A minibinder for the archaeal methyltransferase UbiE

A proline sits in a surface loop of our target, just beyond an exposed strand and a stretch rich in lysines. Together they form the site we are looking at on UbiE, an archaeal ubiquinone/menaquinone biosynthesis C-methyltransferase.

Here is the target: MSDILGTNPLFYYSKNQSELYDKSGAFLRIQTGMTLDALEIANFKKDSLILDLGCGTGFSTRVLLDKGFDAVGCDISRNMIILAKNKKIKKLAECDIRNLPFKDESFDGAVSISTVQWLKPEEYETALSELSRVLKKGSTAIVQFYPKNPEEFDYFILKAKNKKFKVEVYTVGEGKKEKKYIKLKNKQ

And here is the starting binder, 68 residues long: MKELTVFALDSKGEKVRLIFQYESAEEVPEEDFPIFKYLNPEGKLWDDLSKEERKEVVKEAKEEVRRQ

The two are predicted to dock like this:
């Protein structure tokens, strides 16, 4: 886990690293499980359009589609997006989650799995502001990430509350397999 | 899958790629790209296009998908 978490994904994912990531059976199982947890917590309405923030090679986006949602995957890494195309993901954007190419109030929901840890804490507010902007009022986002320490997790929560999200935290699993999910309900 | 690549503007005004994949040209939207800040090749945003210009964008997208 350490080498992947220690690597800045914005500009450092090579073609080879992206391909190794995409072929990992362990990553498939982990990403699928977290996406299913997020869906259980969010309870999105039938036929919702869901934004997958930091879709990587498309594991989580594929789960959303397989569950019958419409989905847009976005990732800053061109190499990741190229591989995500191979999962028959119909709508992809090569973009930074701090500056989204979507109109206001476009999405019925969002998920973000294993992505926020690549931001510096001072960038959380910008990403949360963009998330709030593109979500419809009252819509839910589920965020999971790997903070470097508990203070980063708490700081993300603080910034989300400052952007007027309603915030709840859900814990799934036990021990080393424990995952925390942040449920963000957009203003109104 | 057949692929359409277009551009959009992000919140900083920078051009980014959007990639759509379709089974057929019939899946291409008839009227607009309702959730995207679409940017045409001439640098005009979707909202600034006339209805005729929007129809031409969709027509050209369908033709591109059909050629694949």
């Amino acid at each position: 886990m350490s080498d992947i978490l220690g690597t800045n994904p914005l500009f450092y994912y090579s073609k080879n690293q992206s391909e190794l990531y995409d072929k990992s059976g362990a990553f498939l199982r982990i990403q699928t499980g977290m996406t299913l947890d997020a869906l259980e917590i969010a309870n999105f309405k039938k036929d919702s359009l869901i934004l997958d923030l930091g879709c990587g090679t498309g594991f989580s986006t594929r789960v959303l589609l397989d569950k019958g949602f419409d989905a847009v995957g976005c990732d800053i890494s061109r190499n990741m997006i190229i591989l995500a195309k191979n999962k028959k993901i119909k709508k992809l954007a090569e973009c930074d989650i701090r500056n989204l190419p979507f109109k206001d109030e476009s999405f019925d929901g969002a998920v973000s799995i294993s992505t926020v840890q690549w931001l510096k804490p001072e960038e959380y507010e910008t990403a949360l502001s963009e998330l709030s902007r593109v979500l419809k009022k009252g819509s839910t986002a589920i965020v999971q990430f790997y903070p470097k320490n508990p203070e980063e997790f708490d700081y993300f929560i603080l910034k989300a509350k400052n952007k007027k999200f309603k915030v709840e935290v859900y814990t799934v699993g036990e021990g080393k397999k424990e995952k925390k999910y942040i449920k963000l309900k957009n203003k109104q | 899958m057949k692929e359409l690549t277009v551009f959009a503007l992000d919140s900083k005004g920078e051009k980014v790629r959007l990639i759509f994949q379709y089974e057929s040209a019939e899946e291409v939207p008839e009227e607009d790209f309702p959730i995207f800040k679409y940017l045409n090749p001439e640098g005009k945003l979707w909202d600034d296009l006339s209805k005729e210009e929007r129809k031409e964008v969709v027509k050209e997208a369908k033709e591109e998908v059909r050629r694949q």

The binder's second strand pairs with the target's backbone at Lys90, Leu92 and Glu94, while binder loops meet the target loop that holds our proline, Pro101. All structures here, and all verdicts on binding, are computed rather than measured. Substitutions are always made in the best binder so far, the current lead.

1. We begin with V16A and P34K, and the design scores above the start. On the binder's second strand, alanine rests against target Pro101 as valine did. In its first helix, Lys34 makes a backbone hydrogen bond to target Lys103, which the proline only grazed. Binder Asp10 also reaches Pro101, while binder Glu27 loses its salt bridge to target Lys90. A closer fit to the loop may explain the gain, though neither substitution is tested alone. Both carry forward.

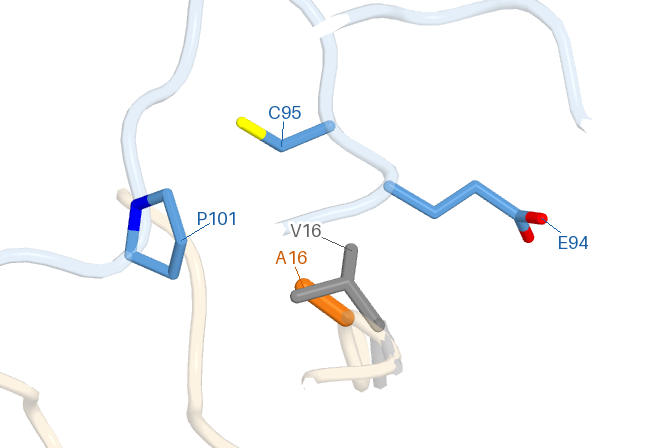
V16A beside target Glu94, Cys95 and Pro101, with the old side chain gray, the new one orange and target residues blue. In every panel, a dashed line is a polar contact in that particular model; the text goes by what most predictions agree on, which may be fewer bonds.

2. With A16I and I35P, the design scores level with the current lead. The larger Ile16 touches target Cys95 as well as Pro101, but binder Asp10 loses its Pro101 contact. In a binder loop, Pro35 keeps isoleucine's contacts with target Leu49 and Lys103 and adds a backbone hydrogen bond to Ser106. Neither substitution is kept.

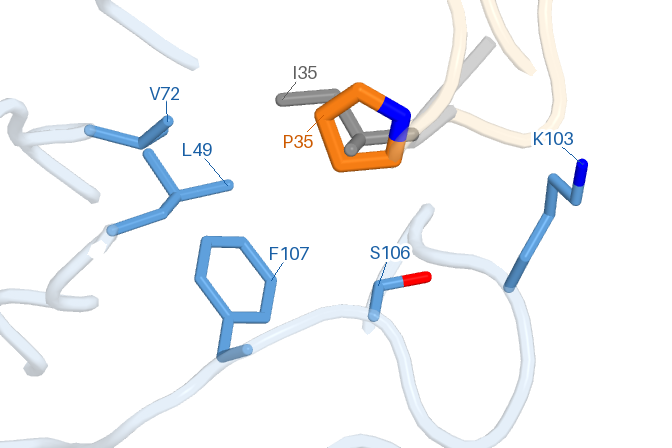
I35P among target Leu49, Val72, Lys103, Ser106 and Phe107.

3. L9V with R17Y is expected to give a far weaker binder. Position 9, on the first strand, hardly meets the target with either side chain. Tyr17 retains the backbone pairing with target Glu94 and removes a positive charge near target Arg78, which sounds helpful. Perhaps arginine's attraction to the acidic Glu94 matters more, or valine disturbs the binder's own packing.

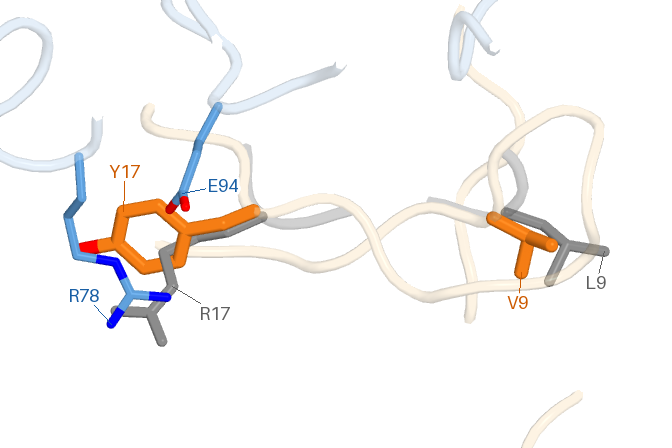
R17Y and L9V, with target Arg78 and Glu94.

4. Next come Q21F, F36Y and D47N, which together score far below the current lead. On the pairing strand, Phe21 gains packing but gives up glutamine's hydrogen bonds to the backbone of target Lys85 and Ile89. In the binder's loops, Tyr36 still lies against target Phe102, and Asn47 reduces a salt bridge with target Lys103 to a hydrogen bond. Binder Ile19 also loses touch with Lys85. Any of these losses could contribute.

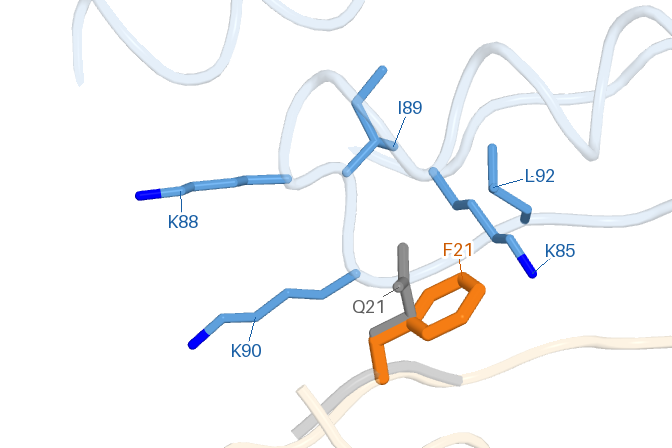
Q21F beside target Lys85, Lys88, Ile89, Lys90 and Leu92.

5. Combining R17K, Q21E and D32Q gives a design expected to bind far more weakly. Lys17 stays near the positive target Arg78 but no longer packs against Glu94. Glu21 lacks the amide that donated hydrogen bonds to the target backbone, and Gln32, in the first helix, loses aspartate's salt bridge to target Lys91. Each swap looks mild, yet each removes an interaction.

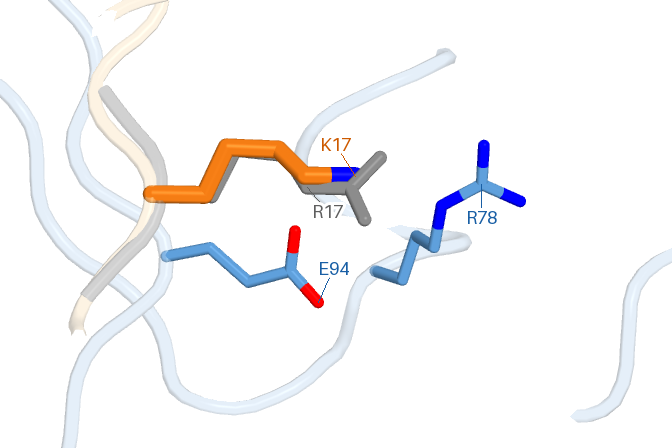
R17K with target Arg78 and Glu94.

6. I35P on its own scores about the same as the current lead. As before, proline preserves the contacts with target Leu49 and Lys103 and adds the backbone bond to Ser106. Binder Tyr22 and Asp32 also pick up target Lys90. More contacts need not mean a better design, and the lead stands.

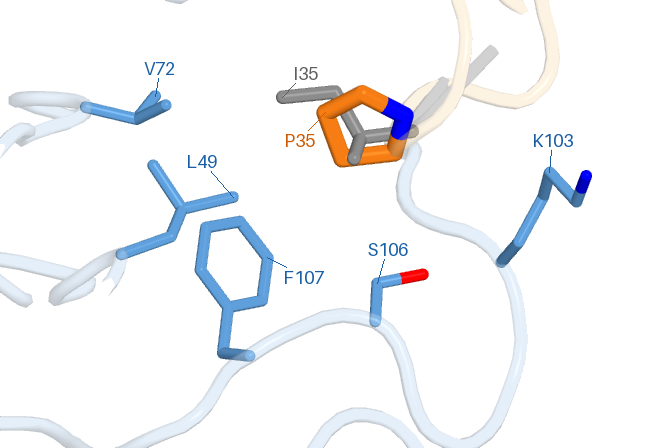
I35P with target Leu49, Val72, Lys103, Ser106 and Phe107.

7. I19E leaves predicted binding essentially unchanged. Like isoleucine, glutamate at this strand position pairs with the backbone of target Leu92 and lies against Lys85, now with a salt bridge too. Surface salt bridges compete with water, which may be why this one buys nothing. Isoleucine stays.

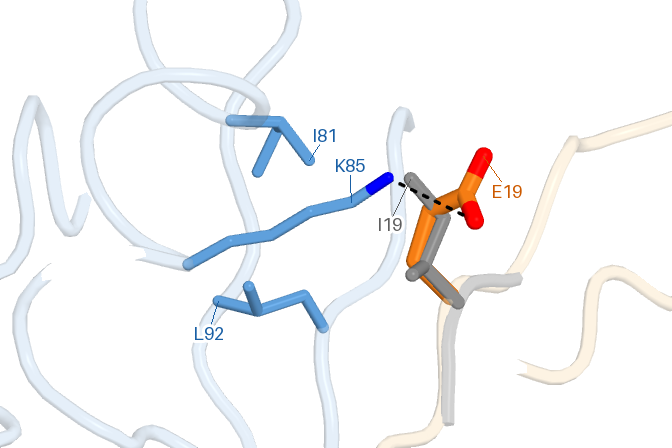
I19E near target Ile81, Lys85 and Leu92.

8. Now take I19T, V28I and I35P, a design expected to be a stronger binder. Thr19 holds the same contacts with target Lys85 and Leu92, and its branched side chain suits a strand. Loop position 28 has no lasting target contact before or after, and Pro35 again bonds to target Ser106. Since I35P alone was neutral, the gain presumably involves the other substitutions, but the contacts do not show how. All three enter the current lead.

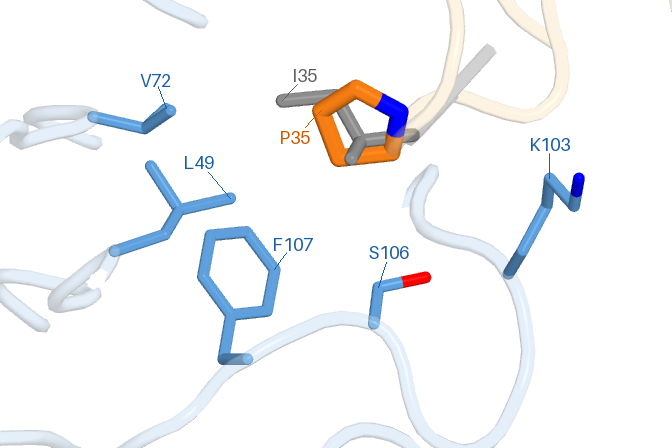
I35P and the surrounding target Leu49, Val72, Lys103, Ser106 and Phe107.

9. K12N plus Y22E scores far below the current lead. In the lead, the binder's loop residue Lys12 leans on target Asn99, and its strand residue Tyr22 on target Lys90. The variant cannot be placed reliably on the target, so we have no new contacts to interpret.

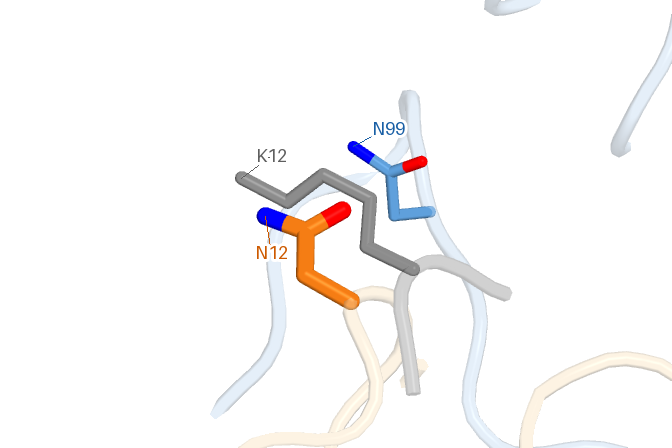
K12N near target Asn99, with the variant overlaid on the earlier design's pose.

10. The single substitution P29T scores above the current lead and is carried forward. Neither proline nor threonine makes a steady target contact from this loop, so the interface offers no explanation. Releasing proline's backbone constraint might help the nearby binder helix settle, but that is conjecture.

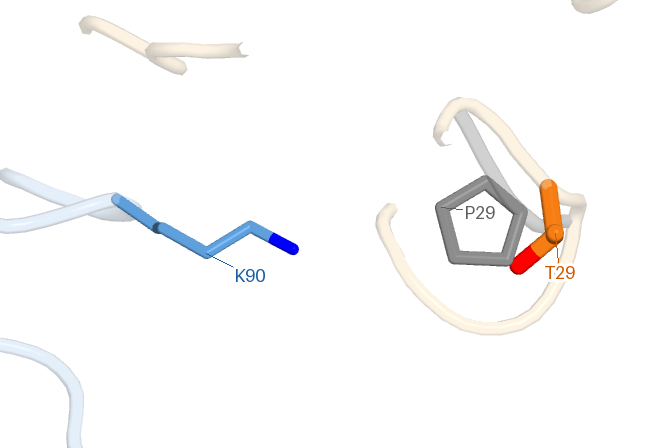
P29T shown with target Lys90.

11. From D10T and F20N we get a far weaker predicted binder. Thr10, on the first strand, adds a hydrogen bond to target Asn99 and contact with Leu100, and the adjoining binder loop rearranges its bonds. Asn20, on the pairing strand, only brushes target Lys91, where phenylalanine packed. Losing a ring against that lysine's hydrocarbon chain is one plausible cost.

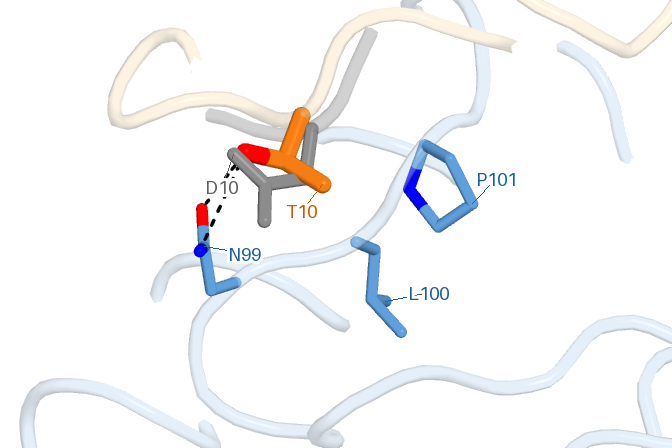
D10T beside target Asn99, Leu100 and Pro101.

12. The design with S11N and D32F scores far below the current lead. The binder's small Ser11 hydrogen-bonds to target Glu130, Arg133 and the Leu100 backbone, whereas asparagine keeps only the Glu130 bond. Phe32 still touches target Lys91 but cannot form a salt bridge. Both polar losses are suspects.

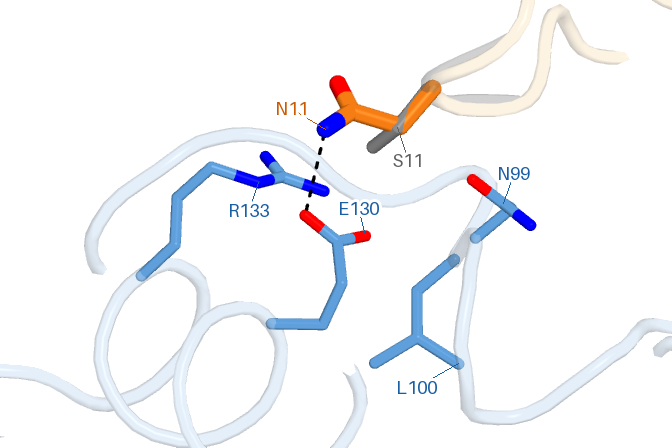
S11N among target Asn99, Leu100, Glu130 and Arg133.

13. Q21I scores on a par with the current lead and is not adopted. Isoleucine forfeits the hydrogen bonds to the backbone of target Lys85 and Ile89, but keeps the strand pairing and adds packing against Lys90. Those bonds therefore seem replaceable, and their loss alone is unlikely to explain designs 4 and 5.

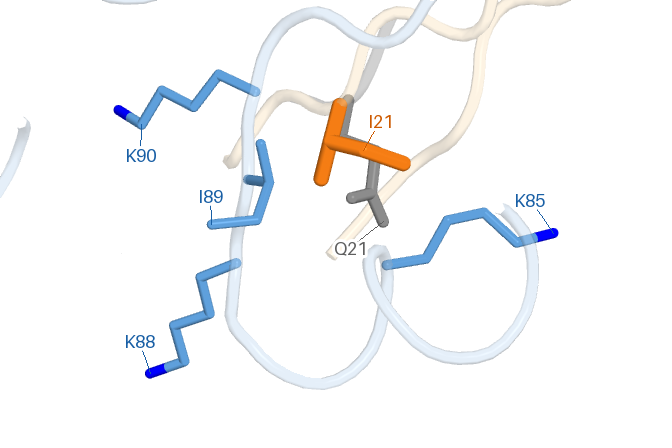
Q21I beside target Lys85, Lys88, Ile89 and Lys90.

14. Pairing D10H with R17Y is expected to weaken binding greatly. In the lead, Asp10 rests on target Asn99 and Pro101, and Arg17 forms a salt bridge with target Glu94. No dependable arrangement emerges for the variant. R17Y has now appeared in two steep declines, though never alone.

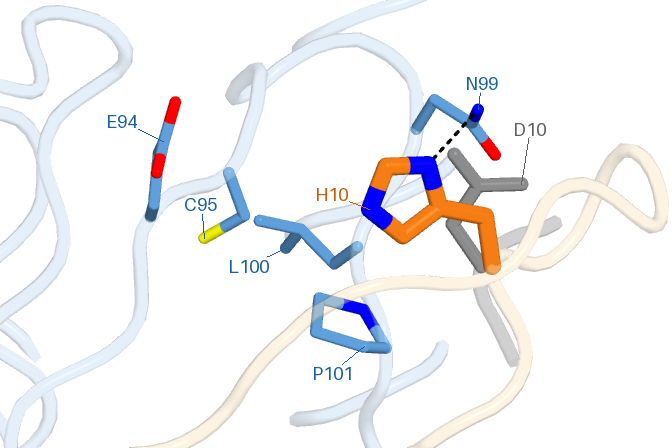
D10H with target Glu94, Cys95, Asn99, Leu100 and Pro101.

15. With K12T and D32W, the design scores below the current lead. Thr12 keeps lysine's contact with target Asn99. Trp32 spreads over target Lys90 and Lys91 but sacrifices the Lys91 salt bridge, which suggests that bulk is a poor substitute for charge here.

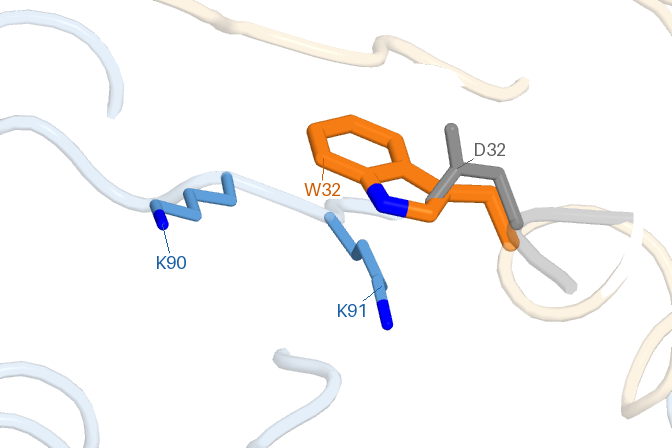
D32W against target Lys90 and Lys91.

The best overall is design 10, which carries V16A, I19T, V28I, P29T, P34K and I35P. It scores far above the start, and its interface is predicted with confidence.

Its sequence is: MKELTVFALDSKGEKARLTFQYESAEEITEEDFKPFKYLNPEGKLWDDLSKEERKEVVKEAKEEVRRQ

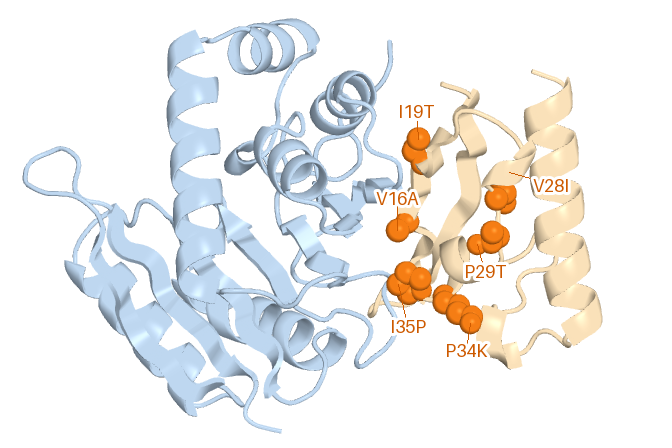
The whole final complex, with the target pale blue, the binder pale orange and side chains that differ from the start as orange spheres.

So what does this target want? The predictions favor a strand whose positions 17, 19 and 21 pair with the backbone of target Glu94, Leu92 and Lys90. Position 19 accepts isoleucine, glutamate or threonine, and position 21 glutamine or isoleucine. Around the target loop, the best binder sets a small Ala16 against Pro101 and makes backbone bonds through Lys34, Pro35 and Lys37, with its Phe36 against target Phe102.

The predictions also favor complementary charges: binder Arg17 facing target Glu94, and binder Asp32 and Asp47 facing target Lys91 and Lys103. They favor keeping the binder's small hydroxyl at Ser11, its neighbors Asp10 and Lys12, and the ring of Phe20. These preferences are inferred from combined substitutions, so hold them loosely. Avoid trading salt bridges for bulk, since every design that introduces an aromatic side chain scores below its lead. And look beyond the contacts, because the one substitution that improves predicted binding by itself, P29T, has no steady hold on the target.